Side-chain replacements in a minibinder against a Bacteroidota thioredoxin-like protein

The starting design is an 89-residue minibinder that lays two helices against its target, a thioredoxin-like fold domain-containing protein from Bacteroidota. All structures and binding changes described here are computed predictions, not laboratory measurements.

Target sequence: MKQISVVLLLFFSSLTFGQLKTYSFEEVDVLQKSDPKPVFIFIHTDWCKVCHLMKNTTLRNKRIIKKLNNDFYTIMFDAESKEDIIFHNQKYAYKPSGPTTGTHELAYEIGMLDGQLAFPTTCILDKNYDIVFQFNMSLSKNELMMILNKTD

Starting binder sequence: GEDEEEKRRERKKYEKIYEMAKFRLEIFKMRKKKGLSPKELKSEISFMVKYLRSKMKEIKKIKDEELKKELEKEFKELFNEFLEEVKKI

Modelled complex:
Amino acid sequence: MKQISVVLLLFFSSLTFGQLKTYSFEEVDVLQKSDPKPVFIFIHTDWCKVCHLMKNTTLRNKRIIKKLNNDFYTIMFDAESKEDIIFHNQKYAYKPSGPTTGTHELAYEIGMLDGQLAFPTTCILDKNYDIVFQFNMSLSKNELMMILNKTD
Amino acid sequence: GEDEEEKRRERKKYEKIYEMAKFRLEIFKMRKKKGLSPKELKSEISFMVKYLRSKMKEIKKIKDEELKKELEKEFKELFNEFLEEVKKI
């Protein structure tokens, strides 16, 4: 029984090694109470080809994943999510803009830049929930590493 | 009191705007160094001009005159730094 338990623990650790660890907004709220960290938020949609490219290139880079897993809470946020989100004592909901179109209120709150919401958007909050970085275009691995090193 | 707290909140807000503008200039420099097509470069320059001018206009709304003068100087220096990078092209 002890040998099996040790093997299972090592097996689970090996399965998660090197993967980008992601959290919900609600999970971050819980974790911030005991282990405050900056929050890295990748704001995307399903139809955004540039978002898919950045997710599959920059966000798959091993150095980026290691930095994010160690020093940040990472959230992958679909701006068209229809689920209610509670984050930092505020409730945010999906906001329809037409019969089949809409955008989540939280995407506007953390992703609006100069009156425009575009995708992908990278938003970084510090451990006090203050926005310290927003950028509404794709970022290369070297650009993102520079930003992560200045915001950790 | 109340005036001191409002001044501190205003300073925090506008200092963040300046820090984000510095990030944008650093990204521009990195892209320029890596090499851009003429079309991509023209687009990056146009965006930076519009972005910096918008922020310089925004800081004119600062209520604290001392903070406003400080940030006007800092943004002017940042814009001049950007123009120097463009001249090197």

On the binder's first helix, M20, F23, R24, I27 and M30 cover a largely hydrophobic surface, built around target strand residues F133 and F135 and helix residues M146 and I147. Binder R31 forms a salt bridge with target E143 and a hydrogen bond to the backbone of target S138, while binder K12 pairs with target D130. From the second helix, F47 rests against target M137 and K55 pairs with target D114. Each variant is made from, and compared with, the best design so far, called the incumbent.

1. R24T with K55D makes predicted binding much weaker. Threonine still meets target F135, but aspartate loses the salt bridge to target D114 and may repel it. The binder also shifts, with its K13 taking over from K12 at target D130. The two replacements cannot be judged separately, and neither is kept.

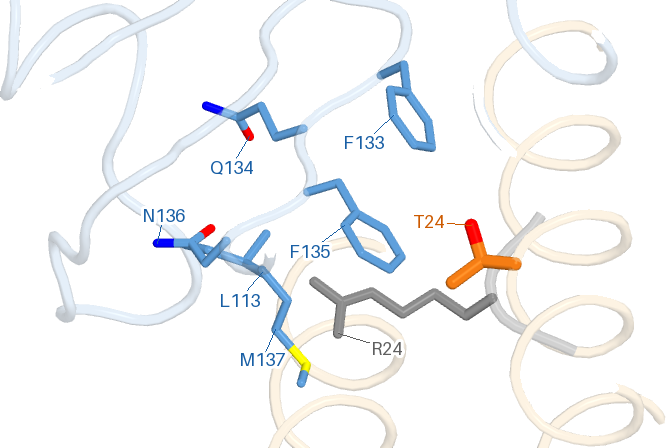
R24T near target F133, Q134 and F135, with the old side chain in gray, the new one in orange and target residues in blue. The close-ups each come from a single predicted structure, whose polar contacts are dashed; some don't hold up in repeat predictions, and the text doesn't count them.

2. Together, E26R and F47K are predicted to be very damaging. Binder E26 only grazes target M146 and K150, whereas arginine lies against M146 and brings a positive charge close to K150. Lysine at 47 retains contact with target M137. Repulsion from K150 is a plausible cause, though this pair does not isolate it.

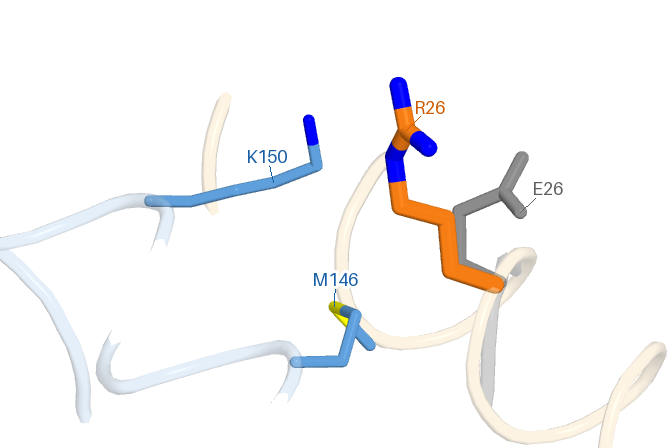
E26R beside target M146 and K150.

3. With I27A, predicted binding is far weaker. The isoleucine sits mid-interface against target F135 and E143, and the alanine variant cannot be placed reliably on the target. A lone methyl group probably leaves too much of this central space empty.

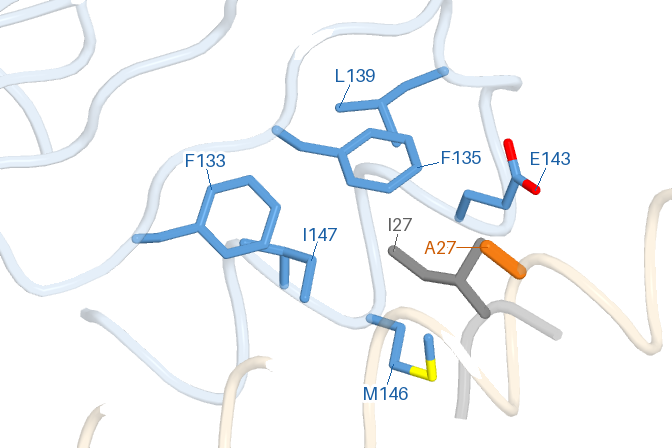
I27A among target F133, F135, E143 and I147.

4. R31Y is predicted to be severely damaging. Arginine engages both target E143 and the S138 backbone, and with tyrosine no dependable binding arrangement emerges. A neutral ring cannot form the salt bridge and is presumably ill-shaped for the hydrogen bond.

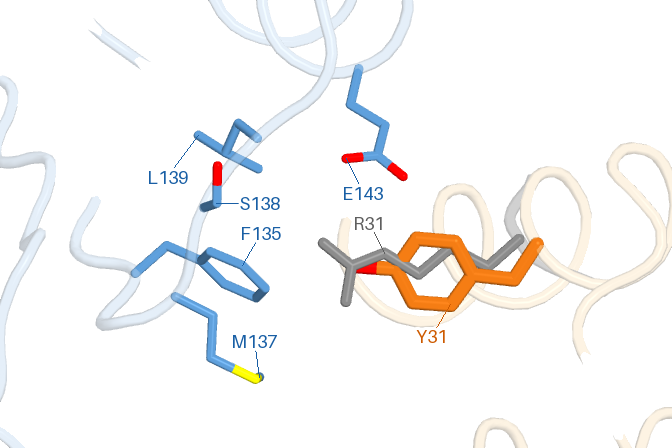
R31Y overlaid on the incumbent's pose, with target F135, S138 and E143.

5. E26Q gives much weaker predicted binding. Glutamine settles against target M146, and binder M20 and F23 gain contacts with target V132 and T151, respectively. These gains do not explain the result. One possibility, consistent with variant 2, is that a negative charge near target K150 helps even without a steady salt bridge.

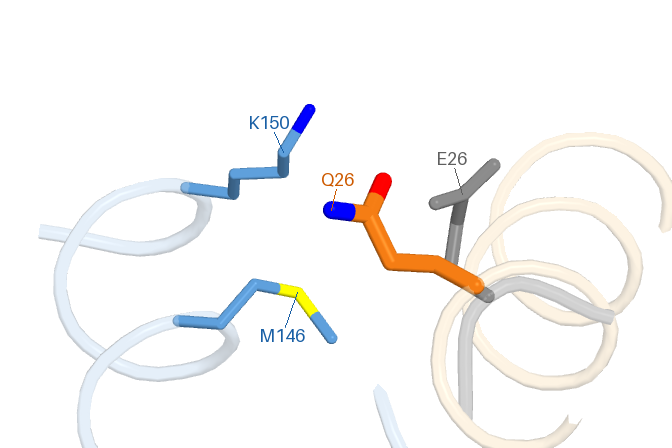
E26Q with target M146 and K150.

6. Predicted binding falls sharply with K55N. Lysine's salt bridge to target D114 disappears, and the shorter, neutral asparagine finds no lasting partner. This suggests that the acidic loop residue favors a long, positive side chain opposite it.

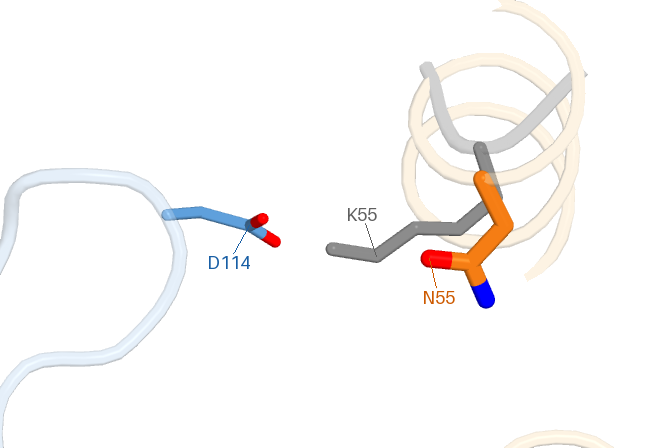
K55N and target D114.

7. The combination of I27E and F47N is predicted to do heavy damage. The original side chains touch target F135, E143 and M137, while the variant's placement is too uncertain to read contacts from. Burying a carboxylate beside F135 and the acidic E143 is probably costly, although F47N may contribute.

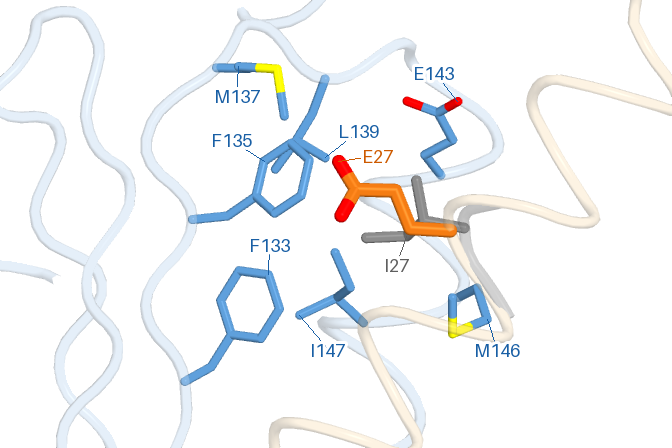
I27E overlaid on the incumbent's pose, among target F133, F135, E143 and I147.

8. K55R weakens predicted binding. Arginine keeps the salt bridge to target D114, binder S54 gains a hydrogen bond to that same residue, and binder F23 reaches target T151. Nothing in these contacts accounts for the decline, though the retained charge may be why it is milder than with asparagine.

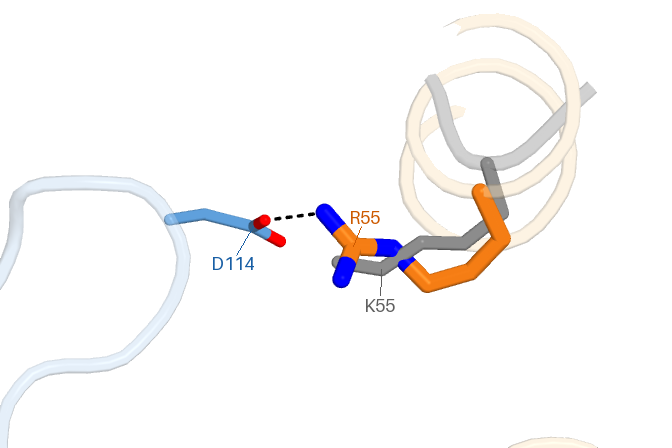
K55R opposite target D114.

9. R31E leaves predicted binding far weaker. The arginine that bonded to target S138 and E143 is gone, and the complex has no trustworthy geometry. Reversing the charge would set two carboxylates face to face, likely turning attraction into repulsion.

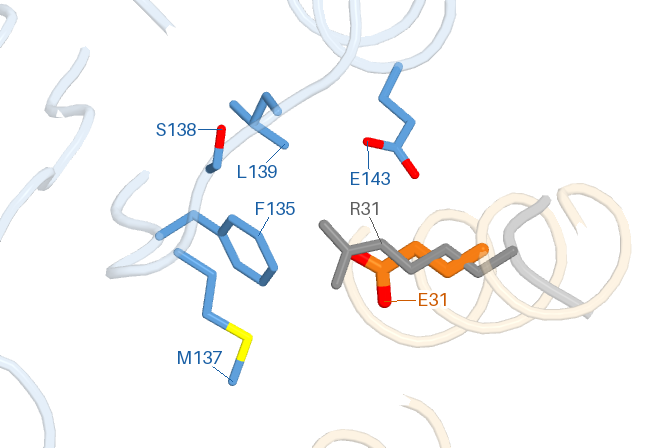
R31E near target S138, L139 and E143.

10. R24M is predicted to be damaging. Methionine keeps the contact with target F135 and adds F133, but the binder shifts. Despite some gains elsewhere, its K12 loses target D130 and its M30 loses target N142 and E143. Extra local packing seems to come at the expense of the wider fit.

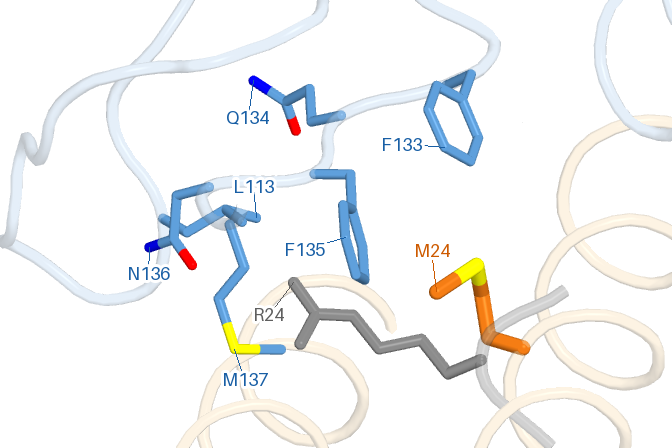
R24M beside target F133, Q134 and F135.

11. For R31V, predicted binding is much weaker. Valine has neither the charge to pair with target E143 nor a side-chain donor for the S138 backbone, and the binder's position becomes uncertain. Aromatic, acidic and small hydrophobic replacements all fare alike here, which points to arginine's combination of reach, charge and hydrogen bonding. The starting design is still the incumbent.

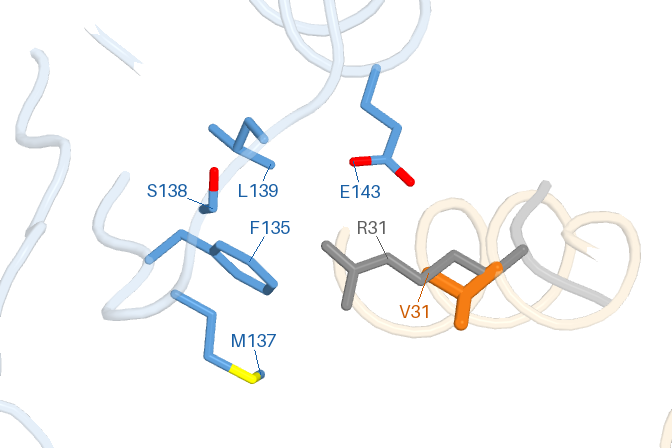
R31V overlaid on the incumbent's pose, with target F135, S138 and E143.

12. F23M makes predicted binding much stronger. Methionine retains target F133, I147 and K150 as neighbors and exchanges M146 for T151. Binder K16 gains a salt bridge to target D126, binder K16 and M20 both meet target V132, and the pairing of binder K12 with target D130 is lost. A flexible chain may fit between the target's strand and helix better than a rigid ring. This variant becomes the incumbent.

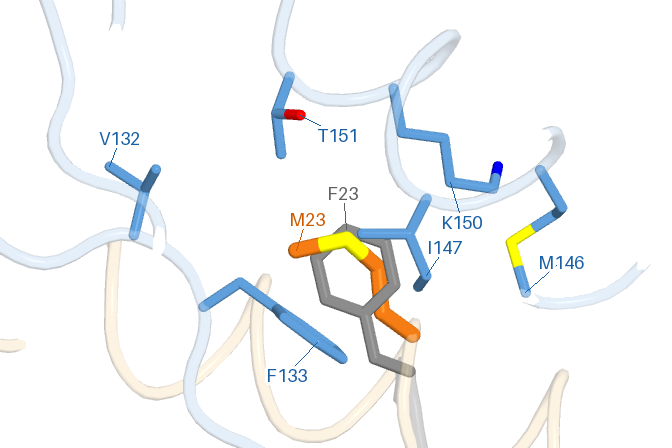
F23M among target F133, I147, K150 and T151.

13. R24E is predicted to be highly damaging. In the new incumbent, R24 lies against target F135 and donates a hydrogen bond to the backbone of target Q134. Glutamate keeps only the F135 contact, and binder I27 loses touch with target E143. Since threonine and methionine also retained F135, that contact alone appears insufficient.

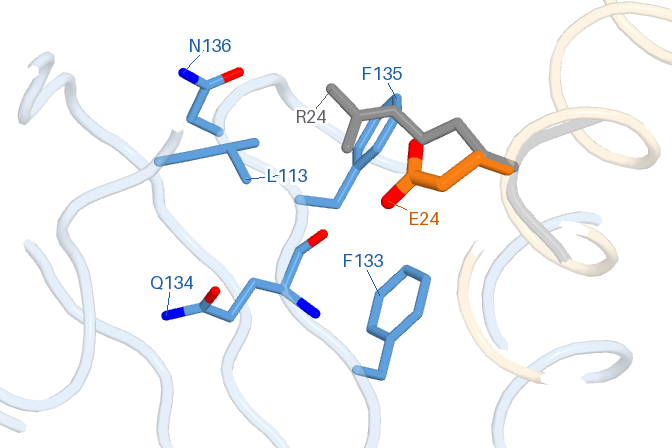
R24E next to target Q134 and F135.

14. M20A with S54N is predicted to be tolerated, leaving binding about the same. Alanine largely withdraws from target V132 and F133, while asparagine preserves serine's hydrogen bond to target D114 and fits more closely against it. Either both changes matter little or they offset each other. Neither is carried forward.

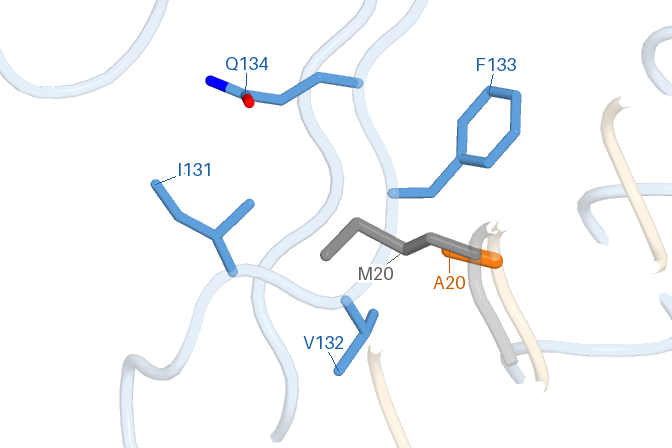
M20A beside target V132 and F133.

15. With K32V and K55R together, predicted binding is stronger. Position 32 has no persistent target contact before or after. In this incumbent K55 only brushes target D114, and arginine restores a salt bridge there. K55R alone was unfavorable in variant 8, so the gain could reflect the changed setting after F23M, an indirect effect of K32V, or both. Both replacements join F23M in the incumbent.

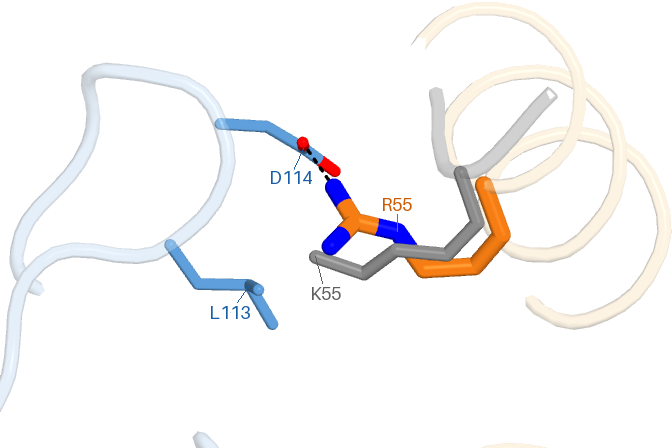
K55R with target L113 and D114.

16. Y51V plus R55Y greatly weakens predicted binding. Valine gives up the tyrosine's contact with target L113 and only skims D114, while tyrosine at 55 loses the salt bridge. Binder R24 also trades target F135 for L113. The second helix probably loses much of its hold on this loop, though each replacement's share is unknown.

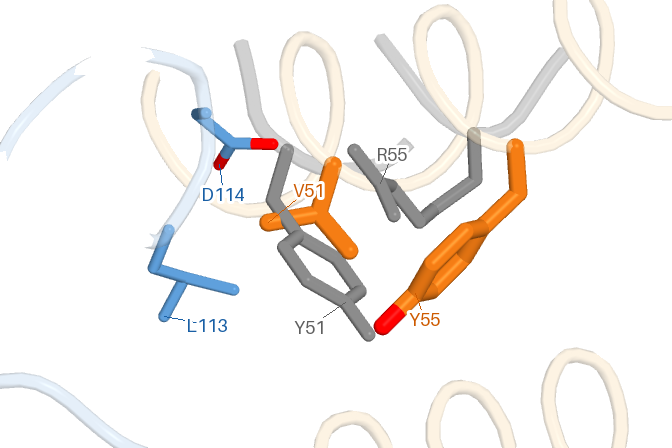
R55Y and Y51V near target L113 and D114.

17. R55M is predicted to be damaging. Methionine is long but uncharged, and it makes no stable contact in place of the salt bridge to target D114. Length alone appears inadequate, in keeping with the other uncharged residues tried here.

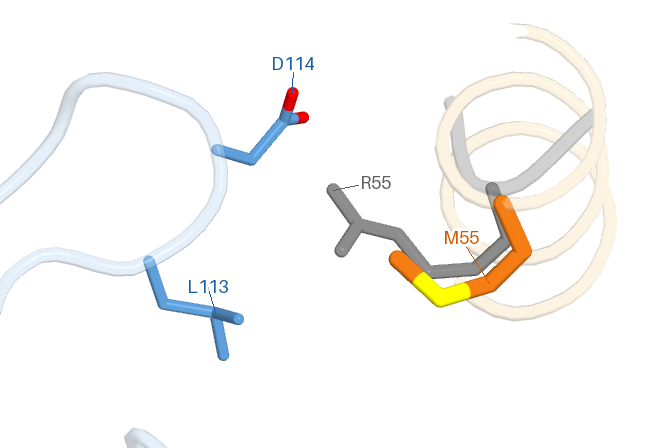
R55M beside target L113 and D114.

18. F47R leaves predicted binding essentially unchanged. Arginine leans on target M137 as phenylalanine did, presumably through the hydrocarbon part of its side chain, so an aromatic ring seems unnecessary. The incumbent keeps F47.

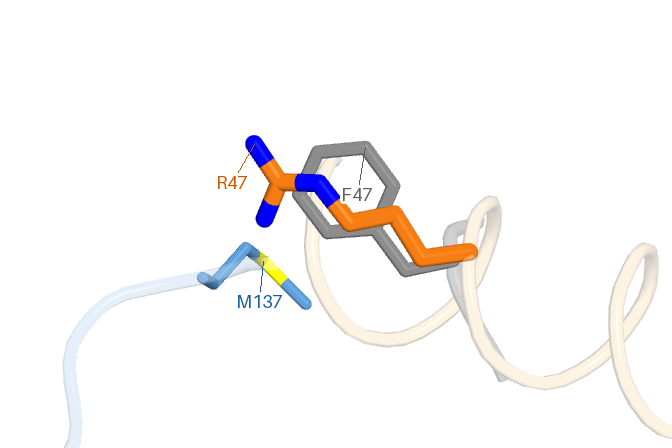
F47R next to target M137.

The best design overall carries F23M, K32V and K55R. Its interface is modelled with confidence, and its predicted binding is much stronger than that of the starting design.

Final binder sequence: GEDEEEKRRERKKYEKIYEMAKMRLEIFKMRVKKGLSPKELKSEISFMVKYLRSRMKEIKKIKDEELKKELEKEFKELFNEFLEEVKKI

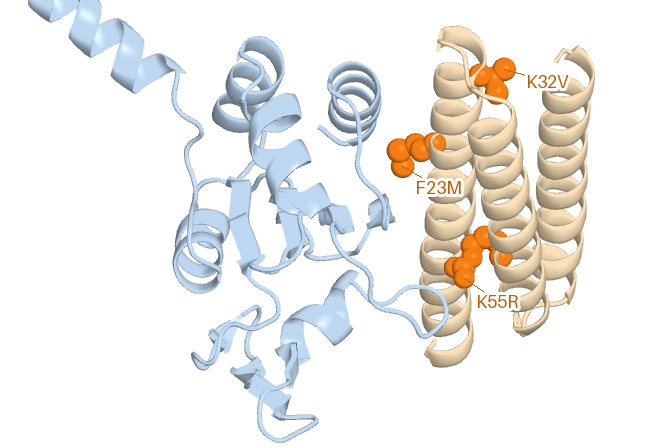
The whole final complex, with the target in pale blue, the binder in pale orange and the side chains changed by F23M, K32V and K55R as orange spheres.

Against this target, the predictions favor a hydrophobic center held in place by well-matched charges. On the binder's first helix, that means flexible methionine at 23 against target F133, I147, K150 and T151, and a bulky nonpolar residue such as isoleucine at 27 against target F135. Arginine is preferred at 31, for target E143 and the S138 backbone, and at 24, alongside target F135. Glutamate is preferred at 26, near target M146 and K150. Binder K16 and M30 also contribute contacts, but neither was varied.

On the second helix, the predictions favor a positive residue at 55 facing target D114, with arginine in the best design. Binder Y51 covers target L113, though it was never changed alone. Binder position 47 accepts arginine, and positions 20 and 54 tolerate alanine and asparagine as a pair. The changes to avoid are shrinking position 27 or, probably, making it acidic, and removing or reversing the charge at 24, 26, 31 or 55, even when the replacement adds contacts.